# Reading mutations in a minibinder for a PilZ domain-containing protein

The starting design is a helical minibinder of 93 residues, set against a PilZ domain-containing protein from Gammaproteobacteria. All structures and effects here are computer predictions, and real binding may differ.

Target: MSAPHTQFEDTCEITGIDNDVTVTGEILQFREHEFITAMIDRSARVSLRWNDRAHVYVGTFGGVEFESPGPKAITGPKRLGGAR

Starting design: MSEAARKGERDIRRSFRNLERVLESLERHLAERRRAGRRFGEADRRELEAEYTAQLAIQLLLMTNPAPKAIVARRVDEAIERARAILRRALAA

Structure prediction before any mutation:
């Protein structure tokens, strides 16, 4: 079966809401506009769920609230043969 | 006292509260395992230590102000040792 049309980076930025500090999370599972499971600091597995109103993924770990815009989409250097 | 100092104090208090809640959740987890009759072995101790250490240490990952961070770091170290003690007691029981 052919691969999905859109590919995403395997990391994402994850920000602590209360202190506005951003760290990088390694993505373990991702479904666009549904959820992210990511590893932070090689030890913390955090789960973030899509918030329709805020347009970000949100979750909690150790009592700390996190948000993420999700992984960036991977775009090619140019369009293929007039398809766009 | 300045607004920055007030924020630092609030950040410390929130972190301390989170640390206590994490330790309480560990004790609840162990109590639930005991009620369910589940064995508690060295592999379980290692897994829970790693998981709860991460939950305790996450308080520091997101702190940028050096003075509040240093205060919380000391308490995080103490909380980790408390979690280890809780787990050692559960293993010996």
């Amino acid at each position: 079966m052919s691969a999905p049309h859109t590919q995403f980076e395997d990391t994402c930025e994850i920000t602590g809401i209360d202190n506005d500090v951003t760290v990088t999370g390694e993505i373990l599972q991702f479904r666009e506009h549904e959820f992210i499971t990511a590893m932070i600091d090689r030890s913390a597995r955090v789960s973030l769920r899509w918030n329709d109103r805020a347009h970000v993924y949100v979750g909690t770990f150790g009592g700390v609230e996190f948000e993420s815009p999700g992984p960036k989409a991977i775009t090619g250097p140019k369009r293929l043969g007039g398809a766009r | 006292m300045s607004e920055a100092a007030r924020k630092g104090e609030r950040d410390i208090r929130r972190s301390f509260r989170n640390l206590e809640r994490v330790l309480e959740s560990l004790e609840r987890h162990l109590a639930e395992r005991r009620r369910a009759g589940r064995r508690f072995g060295e592999a379980d101790r290692r897994e829970l230590e790693a998981e709860y250490t991460a939950q305790l240490a996450i308080q520091l990952l997101l702190m940028t102000n050096p003075a509040p961070k240093a205060i919380v770091a000391r308490r995080v170290d103490e909380a980790i040792e408390r979690a280890r003690a809780i787990l050692r007691r559960a293993l010996a029981a």

On binder helix 1, R14 forms a salt bridge with target D18, while N18 and V22 lie against target G63 and G62. On helix 2, A54, Q55, I58, L61 and L62 cover a largely hydrophobic strand surface that includes target V21, V23, A44, F61, V64 and F66. Binder Q59 hydrogen-bonds to the backbone of target G62, and binder L62 uses its own backbone to bond to target N19.

Each round mutates the binder and is compared with the reference, the best design so far.

## Round 1: Q55->A and L62->F

Problem: How do Q55->A and L62->F affect the starting design?

Solution: They are predicted to impair binding severely, and no reliable complex emerges. Alanine cannot cover target F61 and G62 as glutamine does, and phenylalanine may crowd the space beside target V21 and F66. Either could be responsible.

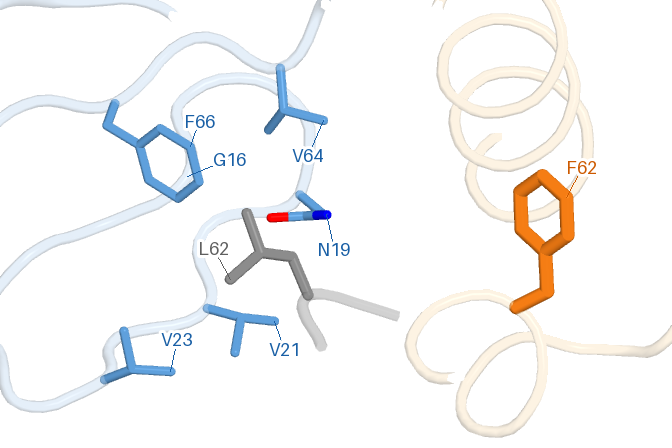
L62->F is overlaid on the earlier pose near target N19, V21 and F66, with the old side chain gray, the new one orange and target residues blue. Here and below, any dashes link polar atoms that lie close in one sampled model; the description keeps to bonds found in a majority of the models.

## Round 2: Q59->R and L62->E

Problem: What follows from Q59->R with L62->E?

Solution: The pair is predicted to be strongly deleterious, leaving the binder's placement uncertain. Glutamate brings charge toward hydrophobic target V21 and F66, and arginine may not preserve the bond to target G62.

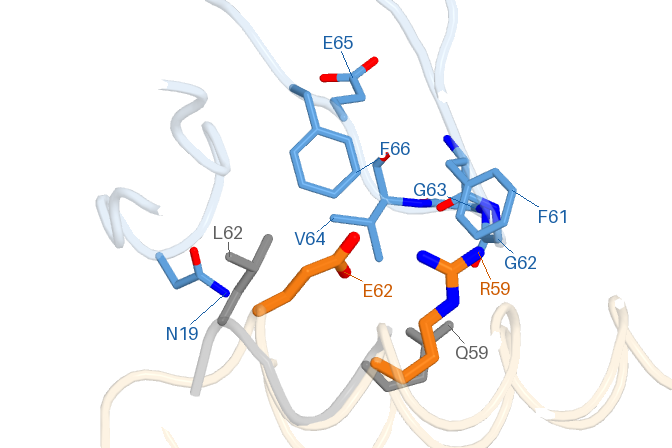
Q59->R and L62->E are overlaid on the earlier pose near target N19, G62 and F66.

## Round 3: A50->E and L62->I

Problem: What do A50->E and L62->I do?

Solution: They are predicted to improve binding, and this variant becomes the reference. Position 50 on helix 2 has no stable target contact before or after. I62 keeps target N19 and F66, trades V21 for V64, and loses the backbone hydrogen bond. These contacts do not clearly explain the gain.

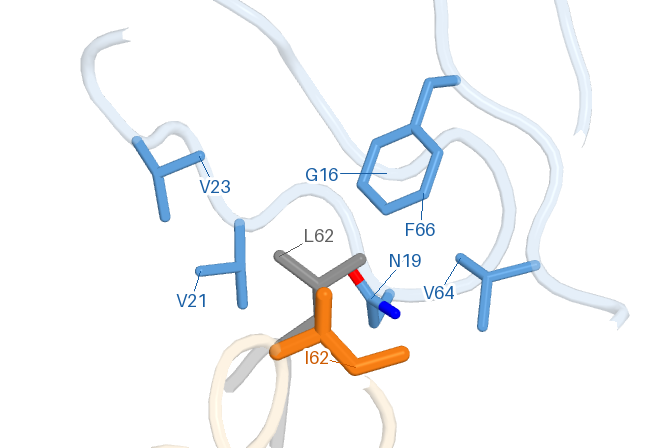
L62->I is shown with target N19, V21, V64 and F66.

## Round 4: Q59->H and M63->F

Problem: How does the reference respond to Q59->H and M63->F?

Solution: The pair is predicted to be beneficial and is carried forward. H59 retains the bond to target G62 and also rests against V64, plausibly combining polar recognition with ring packing. Loop position 63 makes no lasting target contact either way, though it could contribute indirectly. Meanwhile, binder N18 gains a hydrogen bond to the backbone of target G63, and binder L61 leaves target V23.

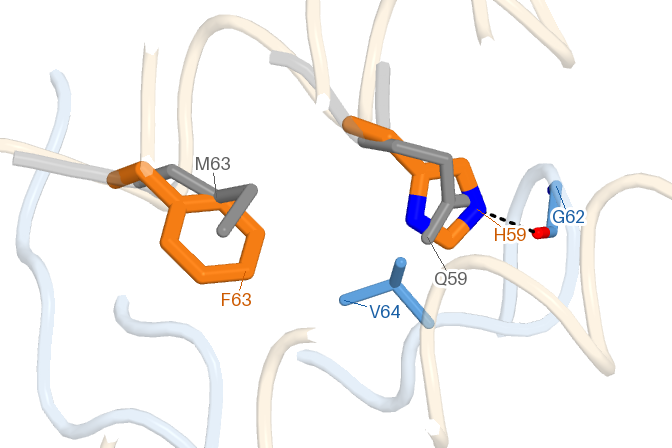
Q59->H and M63->F are shown with target G62 and V64.

## Round 5: R14->V and A54->H

Problem: What is the effect of R14->V and A54->H?

Solution: They are expected to hurt greatly, with no dependable binding arrangement. Valine cannot form a salt bridge with target D18, and histidine may be too large where alanine meets target F61.

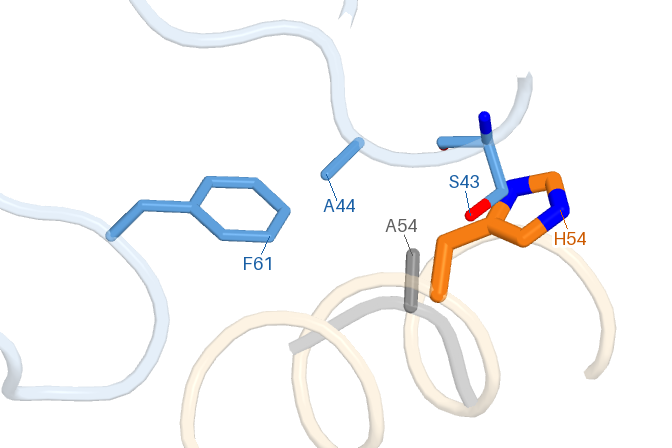
A54->H is overlaid on the earlier pose near target S43, A44 and F61.

## Round 6: A54->E and Q55->P

Problem: How do A54->E and Q55->P fare?

Solution: Both together are predicted to diminish binding sharply, and the complex becomes uncertain. Glutamate places charge beside target F61. Proline, lacking a backbone NH, may distort helix 2 where Q55 meets target F61 and G62.

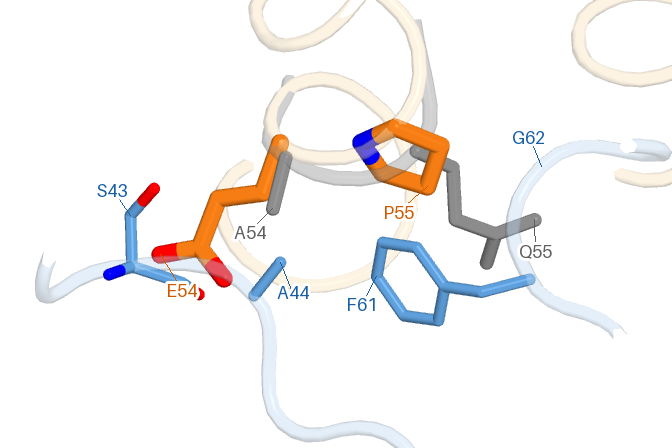
A54->E and Q55->P are overlaid on the earlier pose near target A44, F61 and G62.

## Round 7: R14->I and L61->W

Problem: What comes of R14->I with L61->W?

Solution: This combination is predicted to be highly deleterious. W61 extends leucine's contact with target D41 to I40 and A44, but I14 loses target D18. The broken salt bridge may outweigh the extra packing, or tryptophan may itself fit poorly.

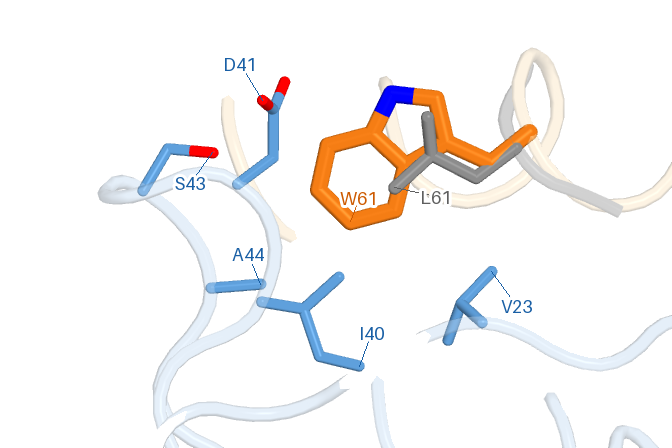
L61->W is shown with target I40, D41 and A44.

## Round 8: R14->E and I62->F

Problem: What happens with R14->E and I62->F?

Solution: They are predicted to impair binding greatly. E14 puts a negative charge near target D18, presumably turning attraction into repulsion. F62 adds target G16, V21 and V23 to isoleucine's contacts, so a broader footprint does not ensure a better design.

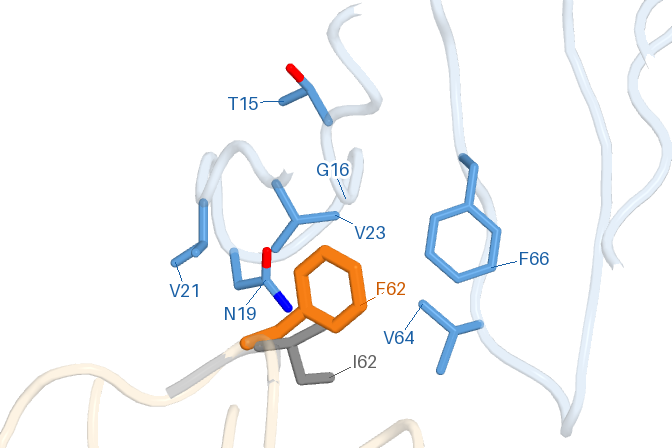
I62->F is shown with target G16, V21, V23 and F66.

## Round 9: I58->N

Problem: What does I58->N do on its own?

Solution: It is expected to hurt severely, and the binder has no trustworthy placement. Isoleucine nestles among target I40, F61 and F66. Burying a polar amide there probably costs hydration without supplying hydrogen-bond partners.

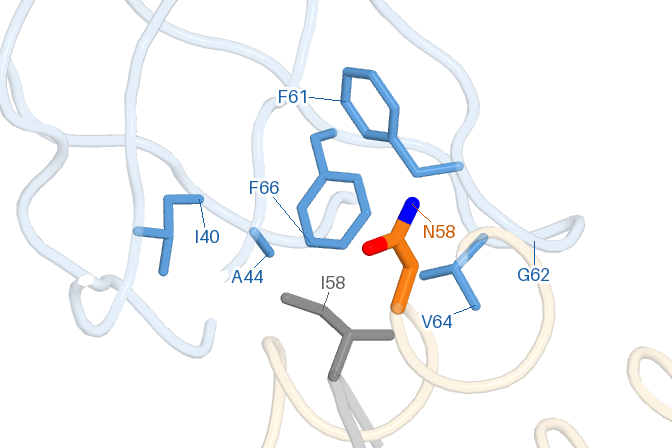
I58->N is shown with target I40, F61 and F66.

## Round 10: N18->F

Problem: How does N18->F change the prediction?

Solution: It is predicted to diminish binding drastically, yielding no reliable complex. Asparagine touches target G63 and bonds to its backbone. Phenylalanine cannot supply that bond and may be too bulky for so close an approach.

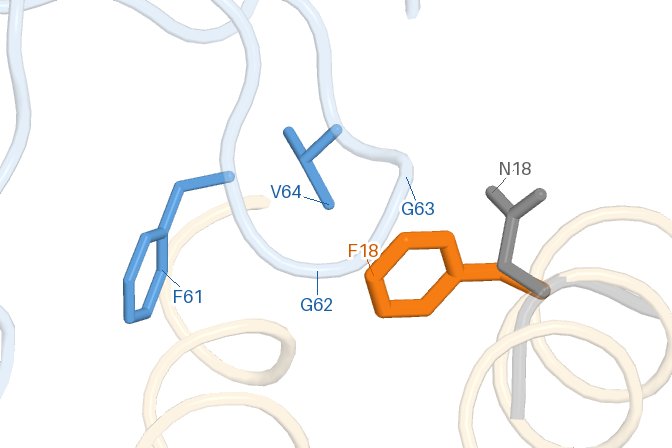
N18->F is overlaid on the earlier pose near target G62 and G63.

## Round 11: K7->F and R14->P

Problem: What results from K7->F and R14->P?

Solution: The pair is predicted to be very deleterious. K7, on helix 1, only grazes target D18 and N19, and F7 holds no stable contact. P14 gives up the salt bridge to target D18 and may also bend the helix.

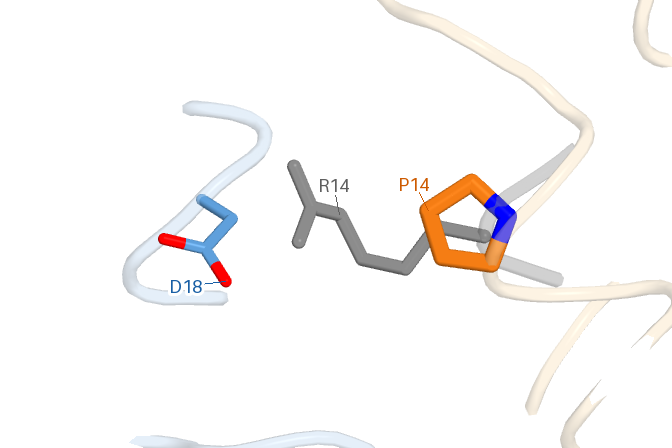
R14->P is shown with target D18.

## Round 12: K7->R and R14->Q

Problem: How do K7->R and R14->Q compare with the reference?

Solution: They are predicted to impair binding, though not drastically. R7 gains a salt bridge with target D20, while neutral Q14 loses target D18. The new charge pair apparently does not make up for the old one.

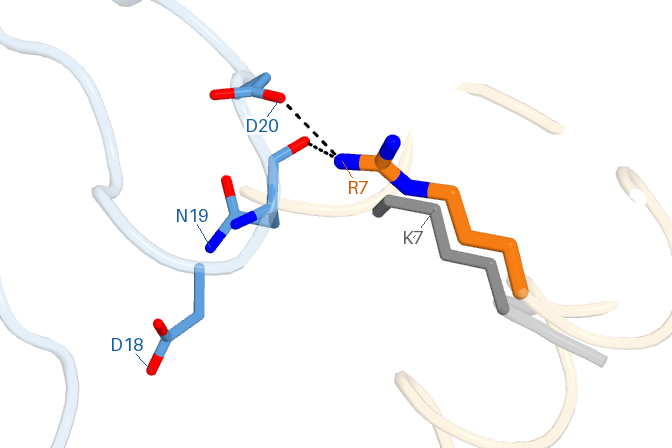
K7->R is shown with target D18, N19 and D20.

## Round 13: I62->Y

Problem: What does I62->Y bring about?

Solution: This mutation is expected to hurt greatly. Y62 keeps isoleucine's contacts, reaches target G16 and forms a backbone hydrogen bond to target N19. However, binder R14, L61 and T64 lose their packing against target D18, D41 and V21 respectively, suggesting that the large ring shifts the interface.

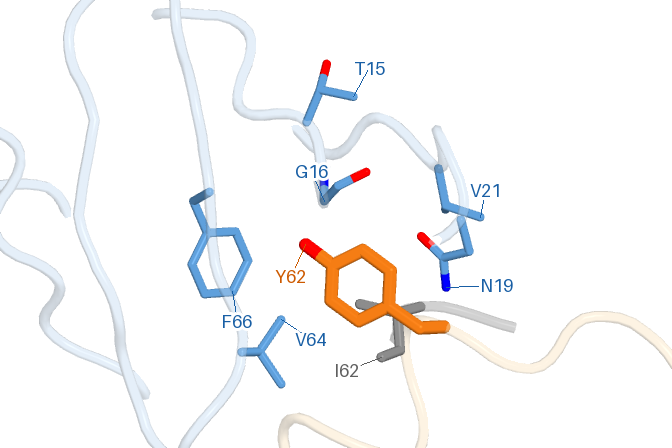
I62->Y is shown with target G16, N19, V64 and F66.

## Round 14: K7->I

Problem: What is the effect of K7->I alone?

Solution: It is predicted to be deleterious. Lysine's light touch on target D18 and N19 disappears. So small a contact explains little, but positive charge may be useful near this acidic loop.

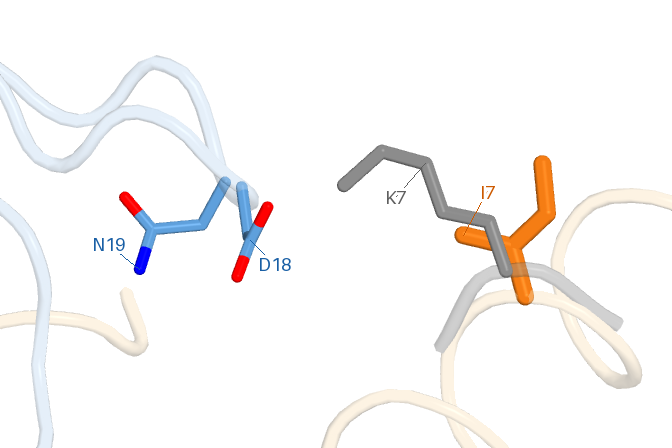
K7->I is shown with target D18 and N19.

## Round 15: V22->M

Problem: How does V22->M fare?

Solution: It is predicted to diminish binding severely, leaving no well-defined complex. Valine sits against target G62, which has no side chain, so the longer methionine may run into the target's backbone.

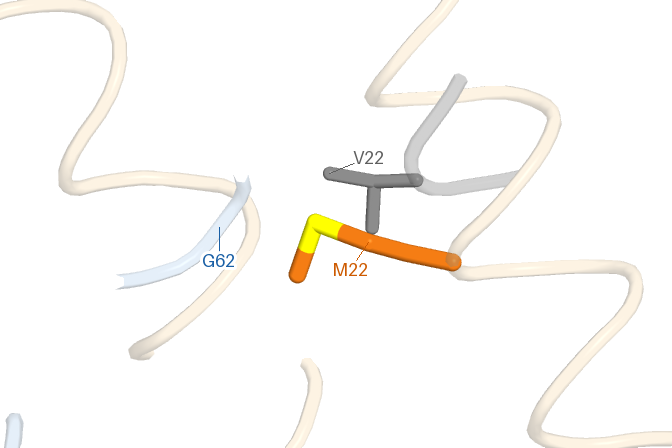
V22->M is overlaid on the earlier pose near target G62.

## Round 16: I62->L

Problem: What happens when I62->L restores the original residue?

Solution: It is predicted to boost binding, giving a new reference. L62 regains the backbone hydrogen bond to target N19 and keeps V64, though not F66. Binder K7 now bonds to the backbone of target N19 and binder D11 leans against that residue, while binder T64 loses target V21. Leucine may seat both helices better against the loop. The gain in round 3 may therefore have come from A50->E, or isoleucine's value may depend on its neighbours.

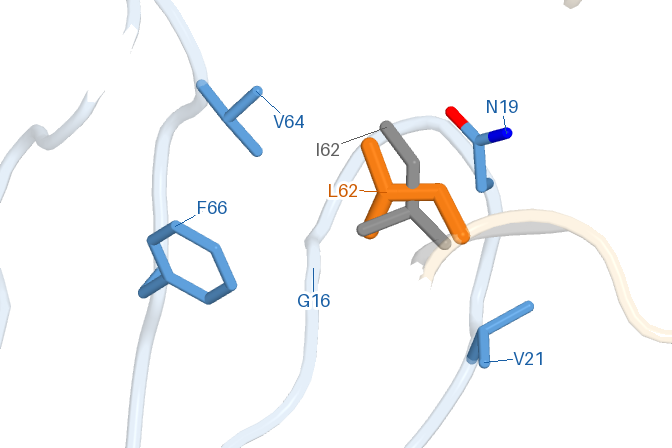
I62->L is shown with target N19, V64 and F66.

## Round 17: R14->A and A54->M

Problem: What follows from R14->A and A54->M?

Solution: They are predicted to impair binding severely, with no credible placement. A14 can supply neither the salt bridge to target D18 nor arginine's hydrogen bond to target N19. Methionine may overfill the space beside target A44 and F61.

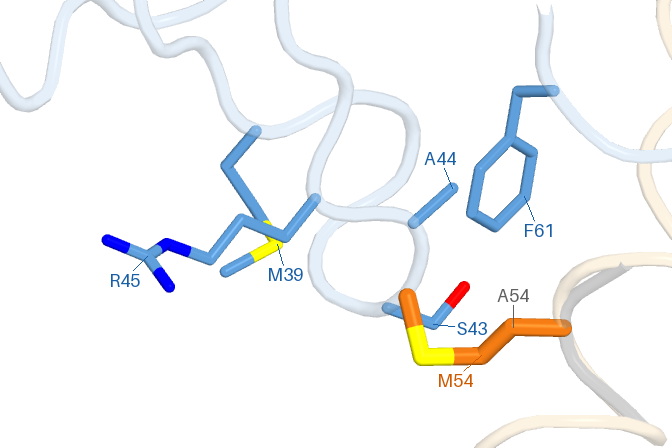
A54->M is overlaid on the earlier pose near target A44 and F61.

## The resulting design

The best design comes from round 16 and carries A50->E, Q59->H and M63->F. Its interface is modelled with confidence, and it is predicted to improve binding greatly over the start.

Final design: MSEAARKGERDIRRSFRNLERVLESLERHLAERRRAGRRFGEADRRELEEEYTAQLAIHLLLFTNPAPKAIVARRVDEAIERARAILRRALAA

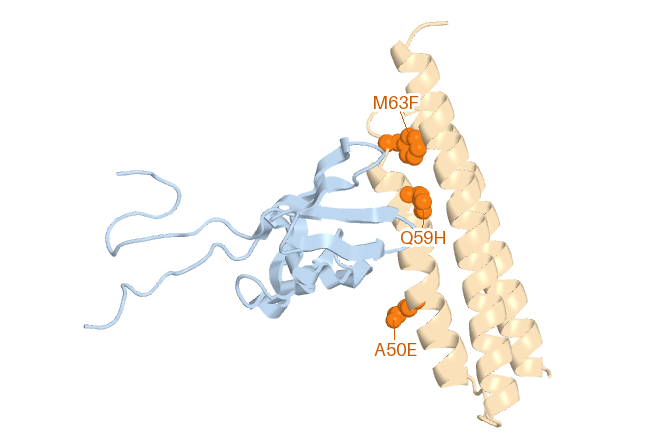
The whole final complex shows the target in pale blue, the binder in pale orange and side chains that differ from the start as orange spheres.

## What this target wants

On the strand surface, the predictions favor hydrophobic binder I58 against target I40, F61 and F66, and leucine over isoleucine or an aromatic ring at binder position 62. Along the target's G62 and G63 loop, they favor compact V22 and the backbone-binding N18 and H59, although H59 is only tested alongside F63.

Near target D18 and N19, they favor positively charged K7 and R14. Every variant replacing R14 fares worse, as does every one replacing A54, Q55 or L61, but always with a second mutation, so their individual importance remains an inference.

Overall, the predictions argue against polar or charged groups on the hydrophobic surface, negative charge facing target D18, proline within the helices, and extra bulk where the binder already fits closely.